# Edits to a minibinder against a DUF3368 domain-containing protein

The target is a DUF3368 domain-containing protein from a Euryarchaeota archaeon.

Target sequence: MKAVADASALLSLEYMGALEDTLGIADIYTTGSVEEELNEIAGFRDEKSGIAKKILTHISDGKIKRIEMKGEAYPVNVGMSQCLALCISAKIPVMLTDDTDASYHLGRIAAQKGIKMRMCASVLVELIRAGKMSPHAAKVKLDELIKKRSWESGIMEVLARRYLEDGEW

Starting binder sequence: MSEELKKVIKEAKEKLSPEQFELLMKFLNESKLSDEDKVEFAKNILESDDDDFIKKMFKKIWGWFS

Here is the predicted structure of the unmutated complex.
């Protein structure tokens, strides 16, 4: 499986302890602007900074493939525009993001180009299908993600749980 | 908040169940979308022919076409 992941998706994957397993079943790509965002986050002194540093190690080791992209004129921030542009130019069929505003703005363009935009929770389904994770373990990791991202009682919890239960969206 | 957004929120409160309305409002309040984009989002949710509210929200947020 090939996917381009933005900073929000990479942070979510590490928050739930699934990033290493994901790298074992998928070719994950990202952009220079996402790396810059992670470097800014790594400069803080909180849990998020430690997670960003772990992700940056995977980029530096080549386990996450960083591609330098040049400006794009979509109605979102440069980082999100570059992720979608990478999907289109490299014919990578999936973009992973947990940023609902960016997904709303980019979704029509992505659909027109045959690019599927997915929540990072969709990776749990792929791990189950690959035999790398039990459904129970996936539910535990999703519970941790929802707590870490403070999604409780909100639309993101509802969507993420529905994705795991239904398996296709 | 714009007057158009206030009008569509009032319509949503009348048409949606209390649970559905609460979920819509959580998205709109957490979102950094402009008032114009929020109006478009809410109108699409209210006018969708899909019977499943959660599916409507998912499709609209992640760009699936019904």
């Amino acid at each position: 499986m090939k996917a381009v992941a933005d900073a929000s998706a990479l942070l979510s994957l590490e928050y739930m302890g699934a990033l290493e397993d994901t790298l074992g079943i998928a070719d994950i790509y990202t952009t220079g602007s996402v790396e810059e965002e992670l470097n800014e986050i790594a400069g803080f002194r909180d849990e998020k900074s430690g997670i960003a540093k772990k992700i940056l190690t995977h980029i530096s080791d080549g386990k996450i493939k960083r591609i330098e992209m040049k400006g794009e004129a979509y109605p979102v921030n440069v980082g999100m525009s570059q992720c979608l542009a990478l999907c289109i130019s490299a014919k990578i069929p999936v973009m992973l993001t947990d940023d609902t505003d960016a997904s709303y703005h980019l979704g029509r363009i992505a659909a027109q180009k045959g690019i599927k935009m997915r929540m990072c929770a969709s990776v749990l389904v792929e791990l189950i299908r690959a035999g790398k994770m039990s459904p129970h373990a996936a539910k535990v990791k999703l519970d941790e993600l929802i707590k870490k991202r403070s999604w409780e009682s909100g639309i993101m919890e509802v969507l993420a749980r529905r994705y795991l239960e239904d398996g296709e969206w | 908040m714009s007057e158009e957004l206030k009008k569509v929120i009032k319509e949503a409160k009348e048409k949606l169940s209390p649970e559905q309305f609460e979920l819509l409002m959580k998205f709109l309040n957490e979102s950094k979308l402009s008032d114009e984009d929020k109006v478009e989002f809410a109108k699409n949710i209210l006018e969708s022919d899909d019977d499943d509210f959660i599916k409507k929200m998912f499709k609209k947020i992640w760009g699936w076409f019904s």

All structures and binding effects described here are computational predictions, not experimental measurements.

## K to E at position 26, K to E at 55, K to R at 60

In the starting binder, which is the first reference, K26 rests against target S153, K55 against target W169 and K60 against target Y104. The variant replacing these lysines scores below the reference and has no reliable pose. The two charge reversals may be unfavorable, but their effects cannot be separated from that of R60.

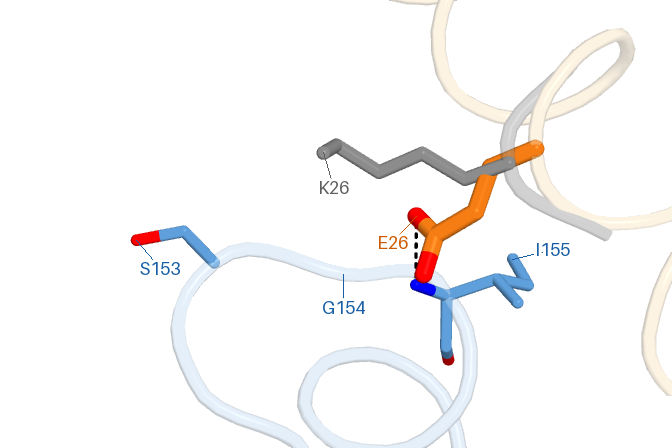
K to E at binder position 26 near target S153, G154 and I155, with the old side chain gray, the new one orange and target residues blue. These views use one predicted model apiece and draw its polar contacts as dashes; the text goes by what most predictions agree on, which may be fewer bonds.

## K to H at position 26, D to N at 52

Binder K26 touches target S153, and binder D52 forms a salt bridge with target R162. Together, these edits are predicted to impair binding severely, leaving the placement uncertain. Asparagine lacks the charge for that bridge, and histidine has less reach than lysine; either could matter.

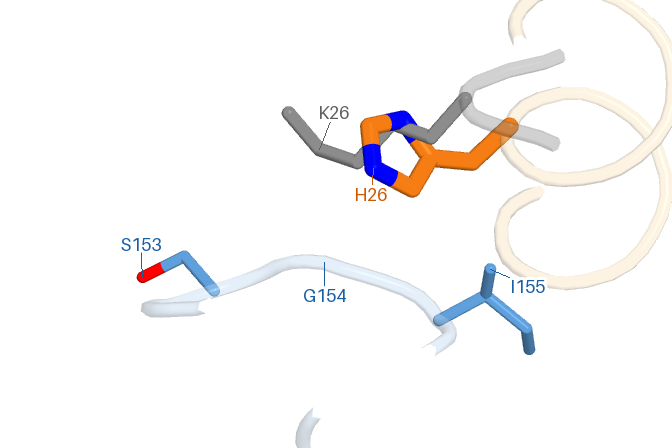
K to H at position 26, with target S153, G154 and I155.

## S to K at position 31, F to M at 41, K to Y at 60

Binder S31 hydrogen-bonds to target D101, while binder F41 and K60 lie against target Y104. This variant scores far below the reference, without a dependable pose. Losing the small hydroxyl donor or disturbing the packing around target Y104 could explain the drop.

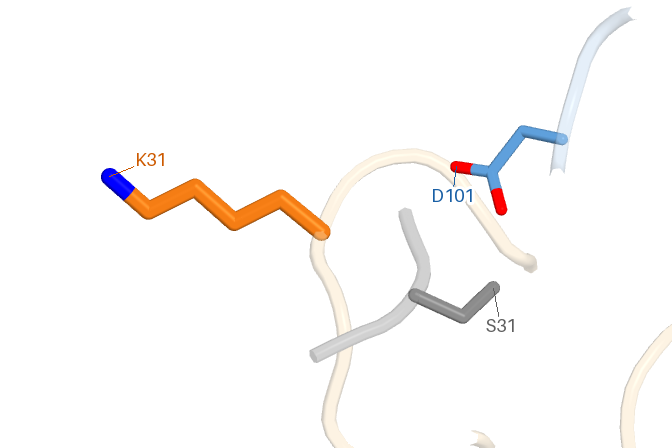
S to K at position 31, overlaid on the reference pose near target D101.

## L to Q at position 23, S to D at 31

Binder L23 packs against target I155 and V158, and binder S31 bonds to target D101. A large loss of binding is predicted, and the complex is not confidently modelled. Glutamine probably suits the hydrophobic patch poorly, while aspartate would face another negative charge.

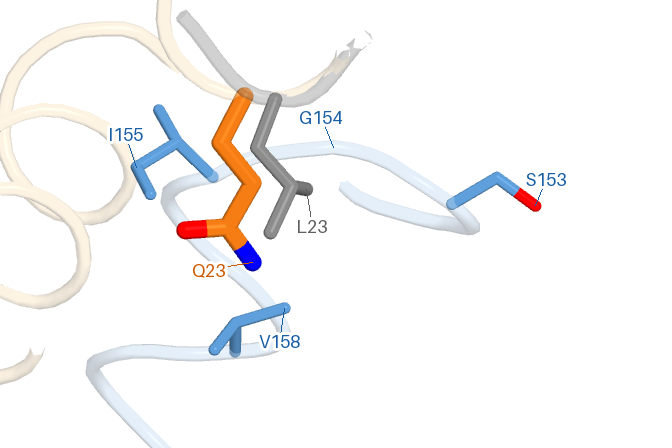
L to Q at position 23, overlaid on the reference pose near target I155 and V158.

## I to H at position 61, G to H at 63

Binder I61 contacts target T100 and makes a backbone-to-backbone hydrogen bond with target Y104. Binder G63 only grazes target G107 and A111. The double histidine variant scores far below the reference and lacks a trustworthy pose. Polar rings may fit badly where the backbones approach so closely.

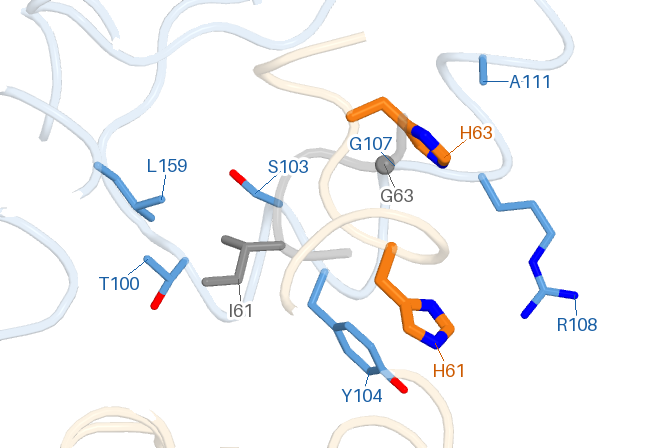
I to H at position 61 and G to H at 63, overlaid on the reference pose near target T100, Y104, G107 and A111.

## E to Q at position 40, F to D at 41, F to Y at 65

Target Y104 hydrogen-bonds to binder E40 and packs against binder F41. Binder F65 touches target R108 and A111. The edits are predicted to impair binding greatly, and no clear pose emerges. Exchanging an aromatic packing partner for aspartate is the most drastic change, though it is not tested alone.

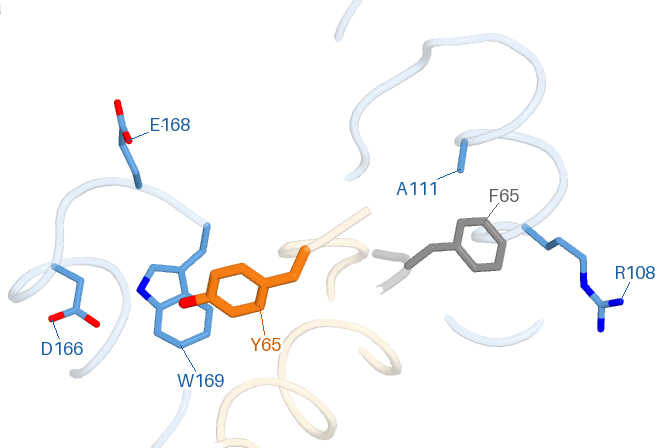
F to Y at position 65, overlaid on the reference pose near target R108 and A111.

## L to V at position 23, L to Y at 33

Binder L23 covers target I155 and V158, and binder loop residue L33 nestles against target D101, Y104 and H105. The variant falls far below the reference, with an uncertain pose. Valine may be too short for its site, or tyrosine too bulky.

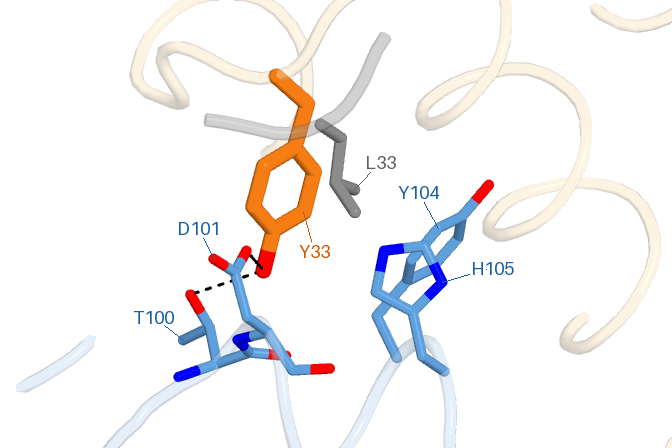
L to Y at position 33, with target T100, D101, Y104 and H105.

## K to Q at position 43, N to S at 44

Binder K43 and N44 sit in the third helix and make no lasting contact with the target. This variant scores far above the reference and replaces it.

Neither new residue engages the target steadily. Elsewhere, binder K26 gains contact with target G154, binder K55 forms a salt bridge with target D166, and binder W64 meets target K116. The effect appears indirect, perhaps acting through the binder's fold; local contacts do not explain it.

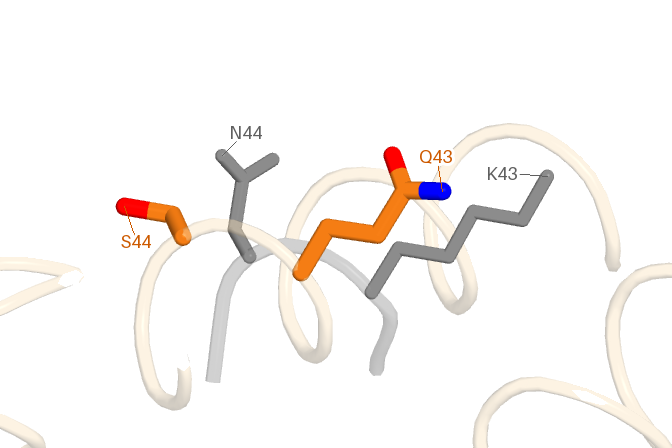
K to Q at position 43 and N to S at 44, with no target residue close enough to draw.

## F to W at position 27, L to H at 33

Binder F27 leans on target I155, and binder L33 on target D101, Y104 and H105. Predicted binding is much impaired, and the pose is unreliable. Both variants with a ring at position 33 fare poorly, suggesting a preference for leucine, although here the larger W27 could be responsible.

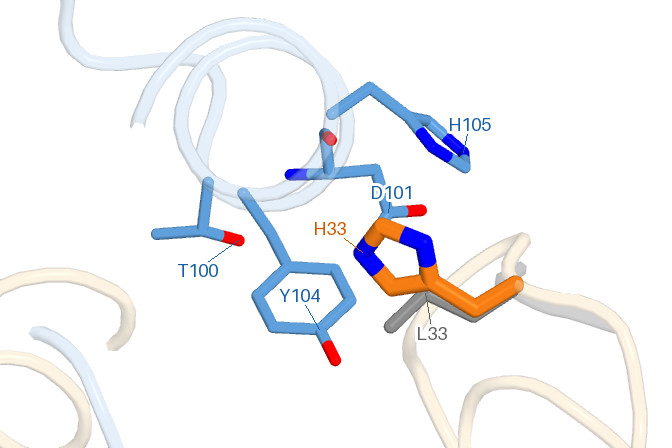
L to H at position 33, overlaid on the reference pose near target D101, Y104 and H105.

## E to Y at position 30, W to S at 62

Binder E30 touches target G154 and I155 and hydrogen-bonds to the latter's backbone. Binder W62 bonds to the target T97 backbone and packs among target T100, M117, R118, M119, M156 and L159. The variant scores far below the reference and cannot be placed with confidence. Serine would leave this largely hydrophobic pocket unfilled, and tyrosine may disrupt the bond to target I155.

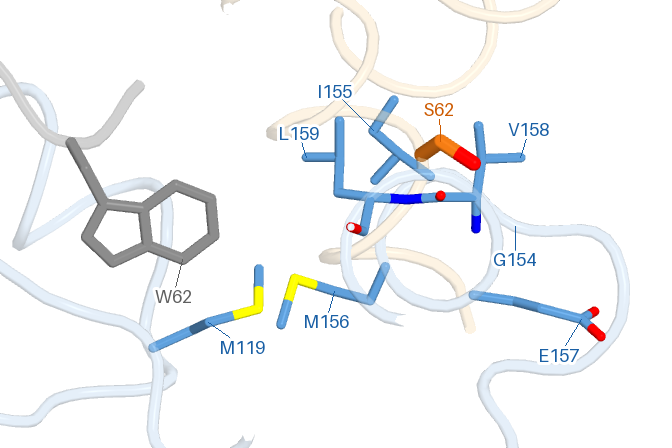
W to S at position 62, overlaid on the reference pose near target M119, M156 and L159.

## K to V at position 55, W to Q at 64, F to E at 65

Binder K55 pairs with target D166 and touches W169. Binder W64 contacts target K116 and W169 and bonds to the M117 backbone, while binder F65 rests on target R108. These edits are predicted to impair binding.

Binder V55 and Q64 only brush the target, and E65 has no stable partner. Binder E30 also loses its contacts, although L23 and M57 gain some. The lost salt bridge and thinner packing plausibly contribute.

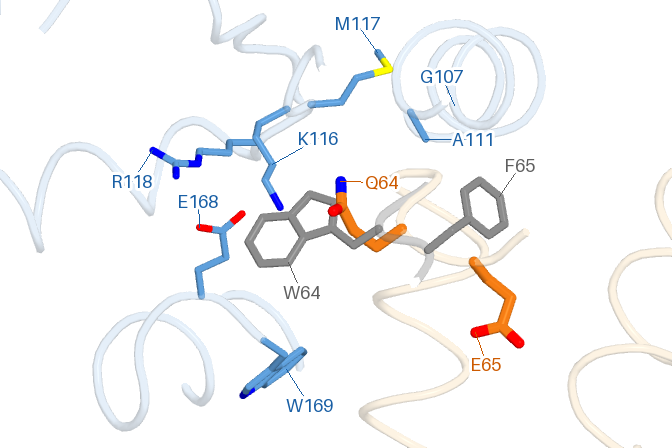
W to Q at position 64 and F to E at 65, with target A111, K116, M117 and W169.

## I to V at position 54, W to D at 64

Binder I54 packs against target V158 and R162, and binder W64 engages target K116, M117 and W169. Scoring above the reference, this variant takes its place.

Binder V54 keeps the same partners, whereas D64 merely skims target W169. Binder W62 gains target S103, and binder F58 loses target L159. Tryptophan at 64 therefore seems dispensable, but the contacts do not clearly account for the gain.

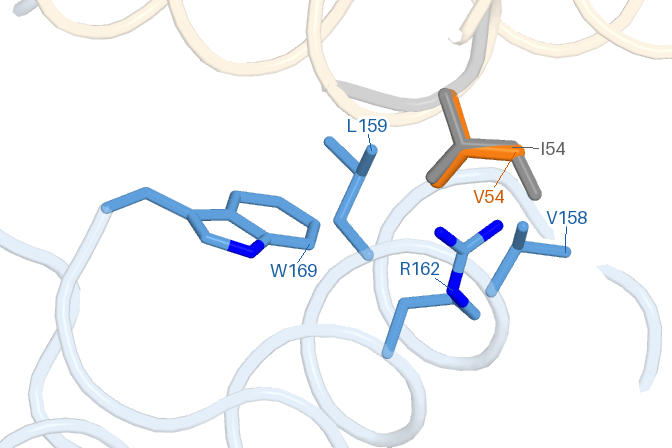
I to V at position 54, with target V158, L159, R162 and W169.

## L to I at position 23, V to L at 54

Binder L23 touches target I155 and V158, and binder V54 touches target V158 and R162. The variant scores about level with the reference, which is retained.

Binder I23 keeps only target V158, while L54 additionally reaches target W169. Binder D37 gains target Y104, and binder W62 loses target S103. Both sites appear to tolerate these aliphatic exchanges, unless opposing effects cancel.

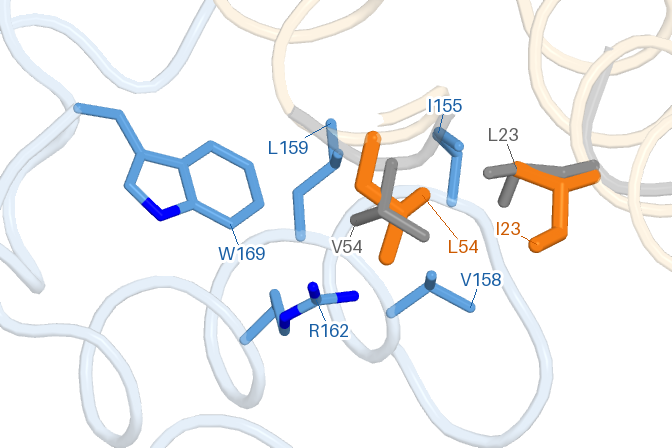
V to L at position 54 and L to I at 23, with target I155, V158, R162 and W169.

## E to F at position 30, D to L at 52

Binder E30 lies against target G154 and I155 and bonds to the I155 backbone. Binder D52 bridges to target R162, close to the like-charged D166. The pair is predicted to impair binding sharply.

The pose shifts: binder F30 packs against target I155 and M156, and L52 has no persistent contact. The new hydrophobic packing apparently cannot compensate for the lost polar anchors.

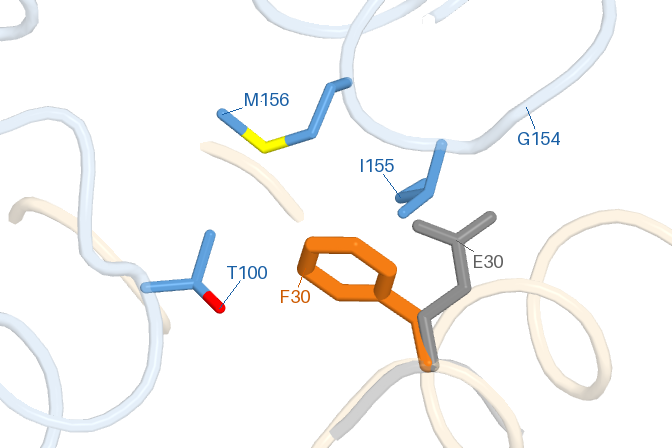
E to F at position 30, with target G154, I155 and M156.

## K to R at position 26, D to Q at 37

Binder K26 hydrogen-bonds to the target S153 backbone and runs along target S153, G154 and I155. Binder D37 lightly touches target Y104 and H105. This variant scores far below the reference.

Binder R26 keeps the hydrogen bond but loses target I155, and Q37 remains peripheral. So small a change in contacts does not explain so large a drop.

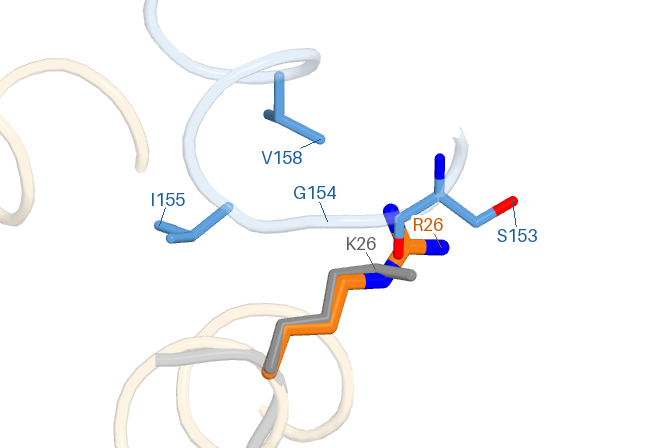
K to R at position 26, with target S153, G154, I155 and V158.

## L to I at position 23, D to E at 50, W to F at 62

Binder L23 contacts target I155 and V158, and binder D50 has no steady partner. Binder W62 fills the pocket around target M119 and bonds to the T97 backbone. The combination is predicted to improve binding and becomes the reference.

Binder F62 packs against target S103, M117, R118 and M119 without that bond. Binder I23 keeps target V158, E50 remains unengaged, and V54 gains target W169. Binder E30 loses its packing against target I155, and binder I61 a backbone bond to target S103. A smaller aromatic ring seems sufficient at 62, but no single edit can be credited.

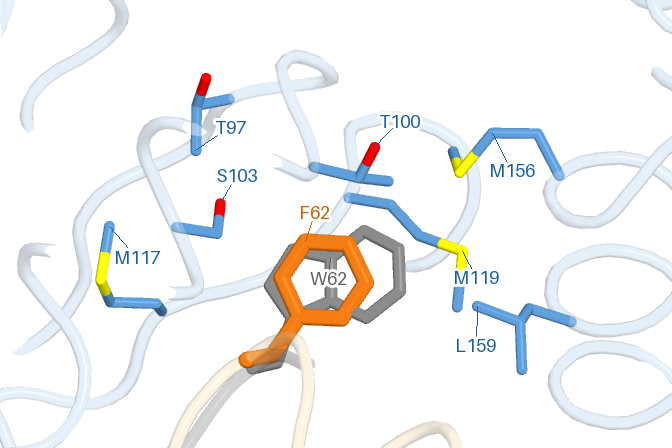
W to F at position 62, with target T97, S103, M117 and M119.

## The best design

This last variant is the best overall, scoring far above the start with a confidently predicted interface. It carries I23, Q43, S44, E50, V54, F62 and D64, and here binder D64 forms a salt bridge with target R118.

Final binder sequence: MSEELKKVIKEAKEKLSPEQFEILMKFLNESKLSDEDKVEFAQSILESDEDDFVKKMFKKIFGDFS

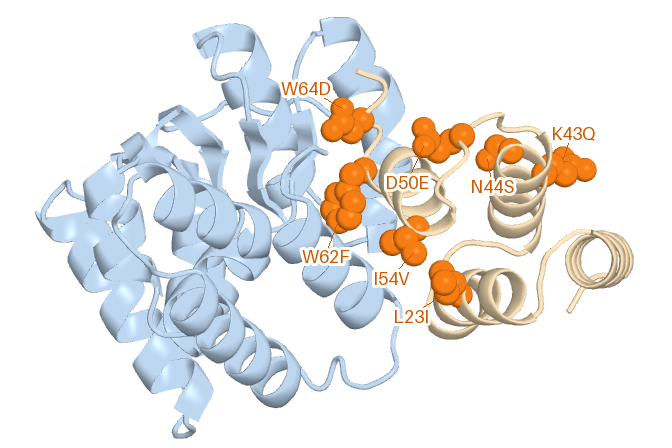
The final complex, with the target pale blue, the binder pale orange and side chains differing from the start as orange spheres.

## What the predictions favor

Because every variant combines edits, preferences at single positions remain inferences. The predictions favor a hydrophobic core of contacts: binder F58 and an aromatic residue at 62 near target M119, leucine or isoleucine at 23 and an aliphatic residue at 54 against target V158, and F27 against target I155. Binder L33, F41 and I61 engage target Y104 and its helix.

Around this core, they favor keeping binder K26 and E30 for backbone hydrogen bonds to target S153 and I155, S31 for target D101, D52 for target R162, and K55 beside target W169. Aspartate is accommodated at 64, and Q43 with S44 helps without steady target contact.

The changes to avoid, on these predictions, are small or polar residues in the hydrophobic sites, rings at positions 30, 33, 61 or 63, and replacement of the polar anchors, even by a residue of the same charge.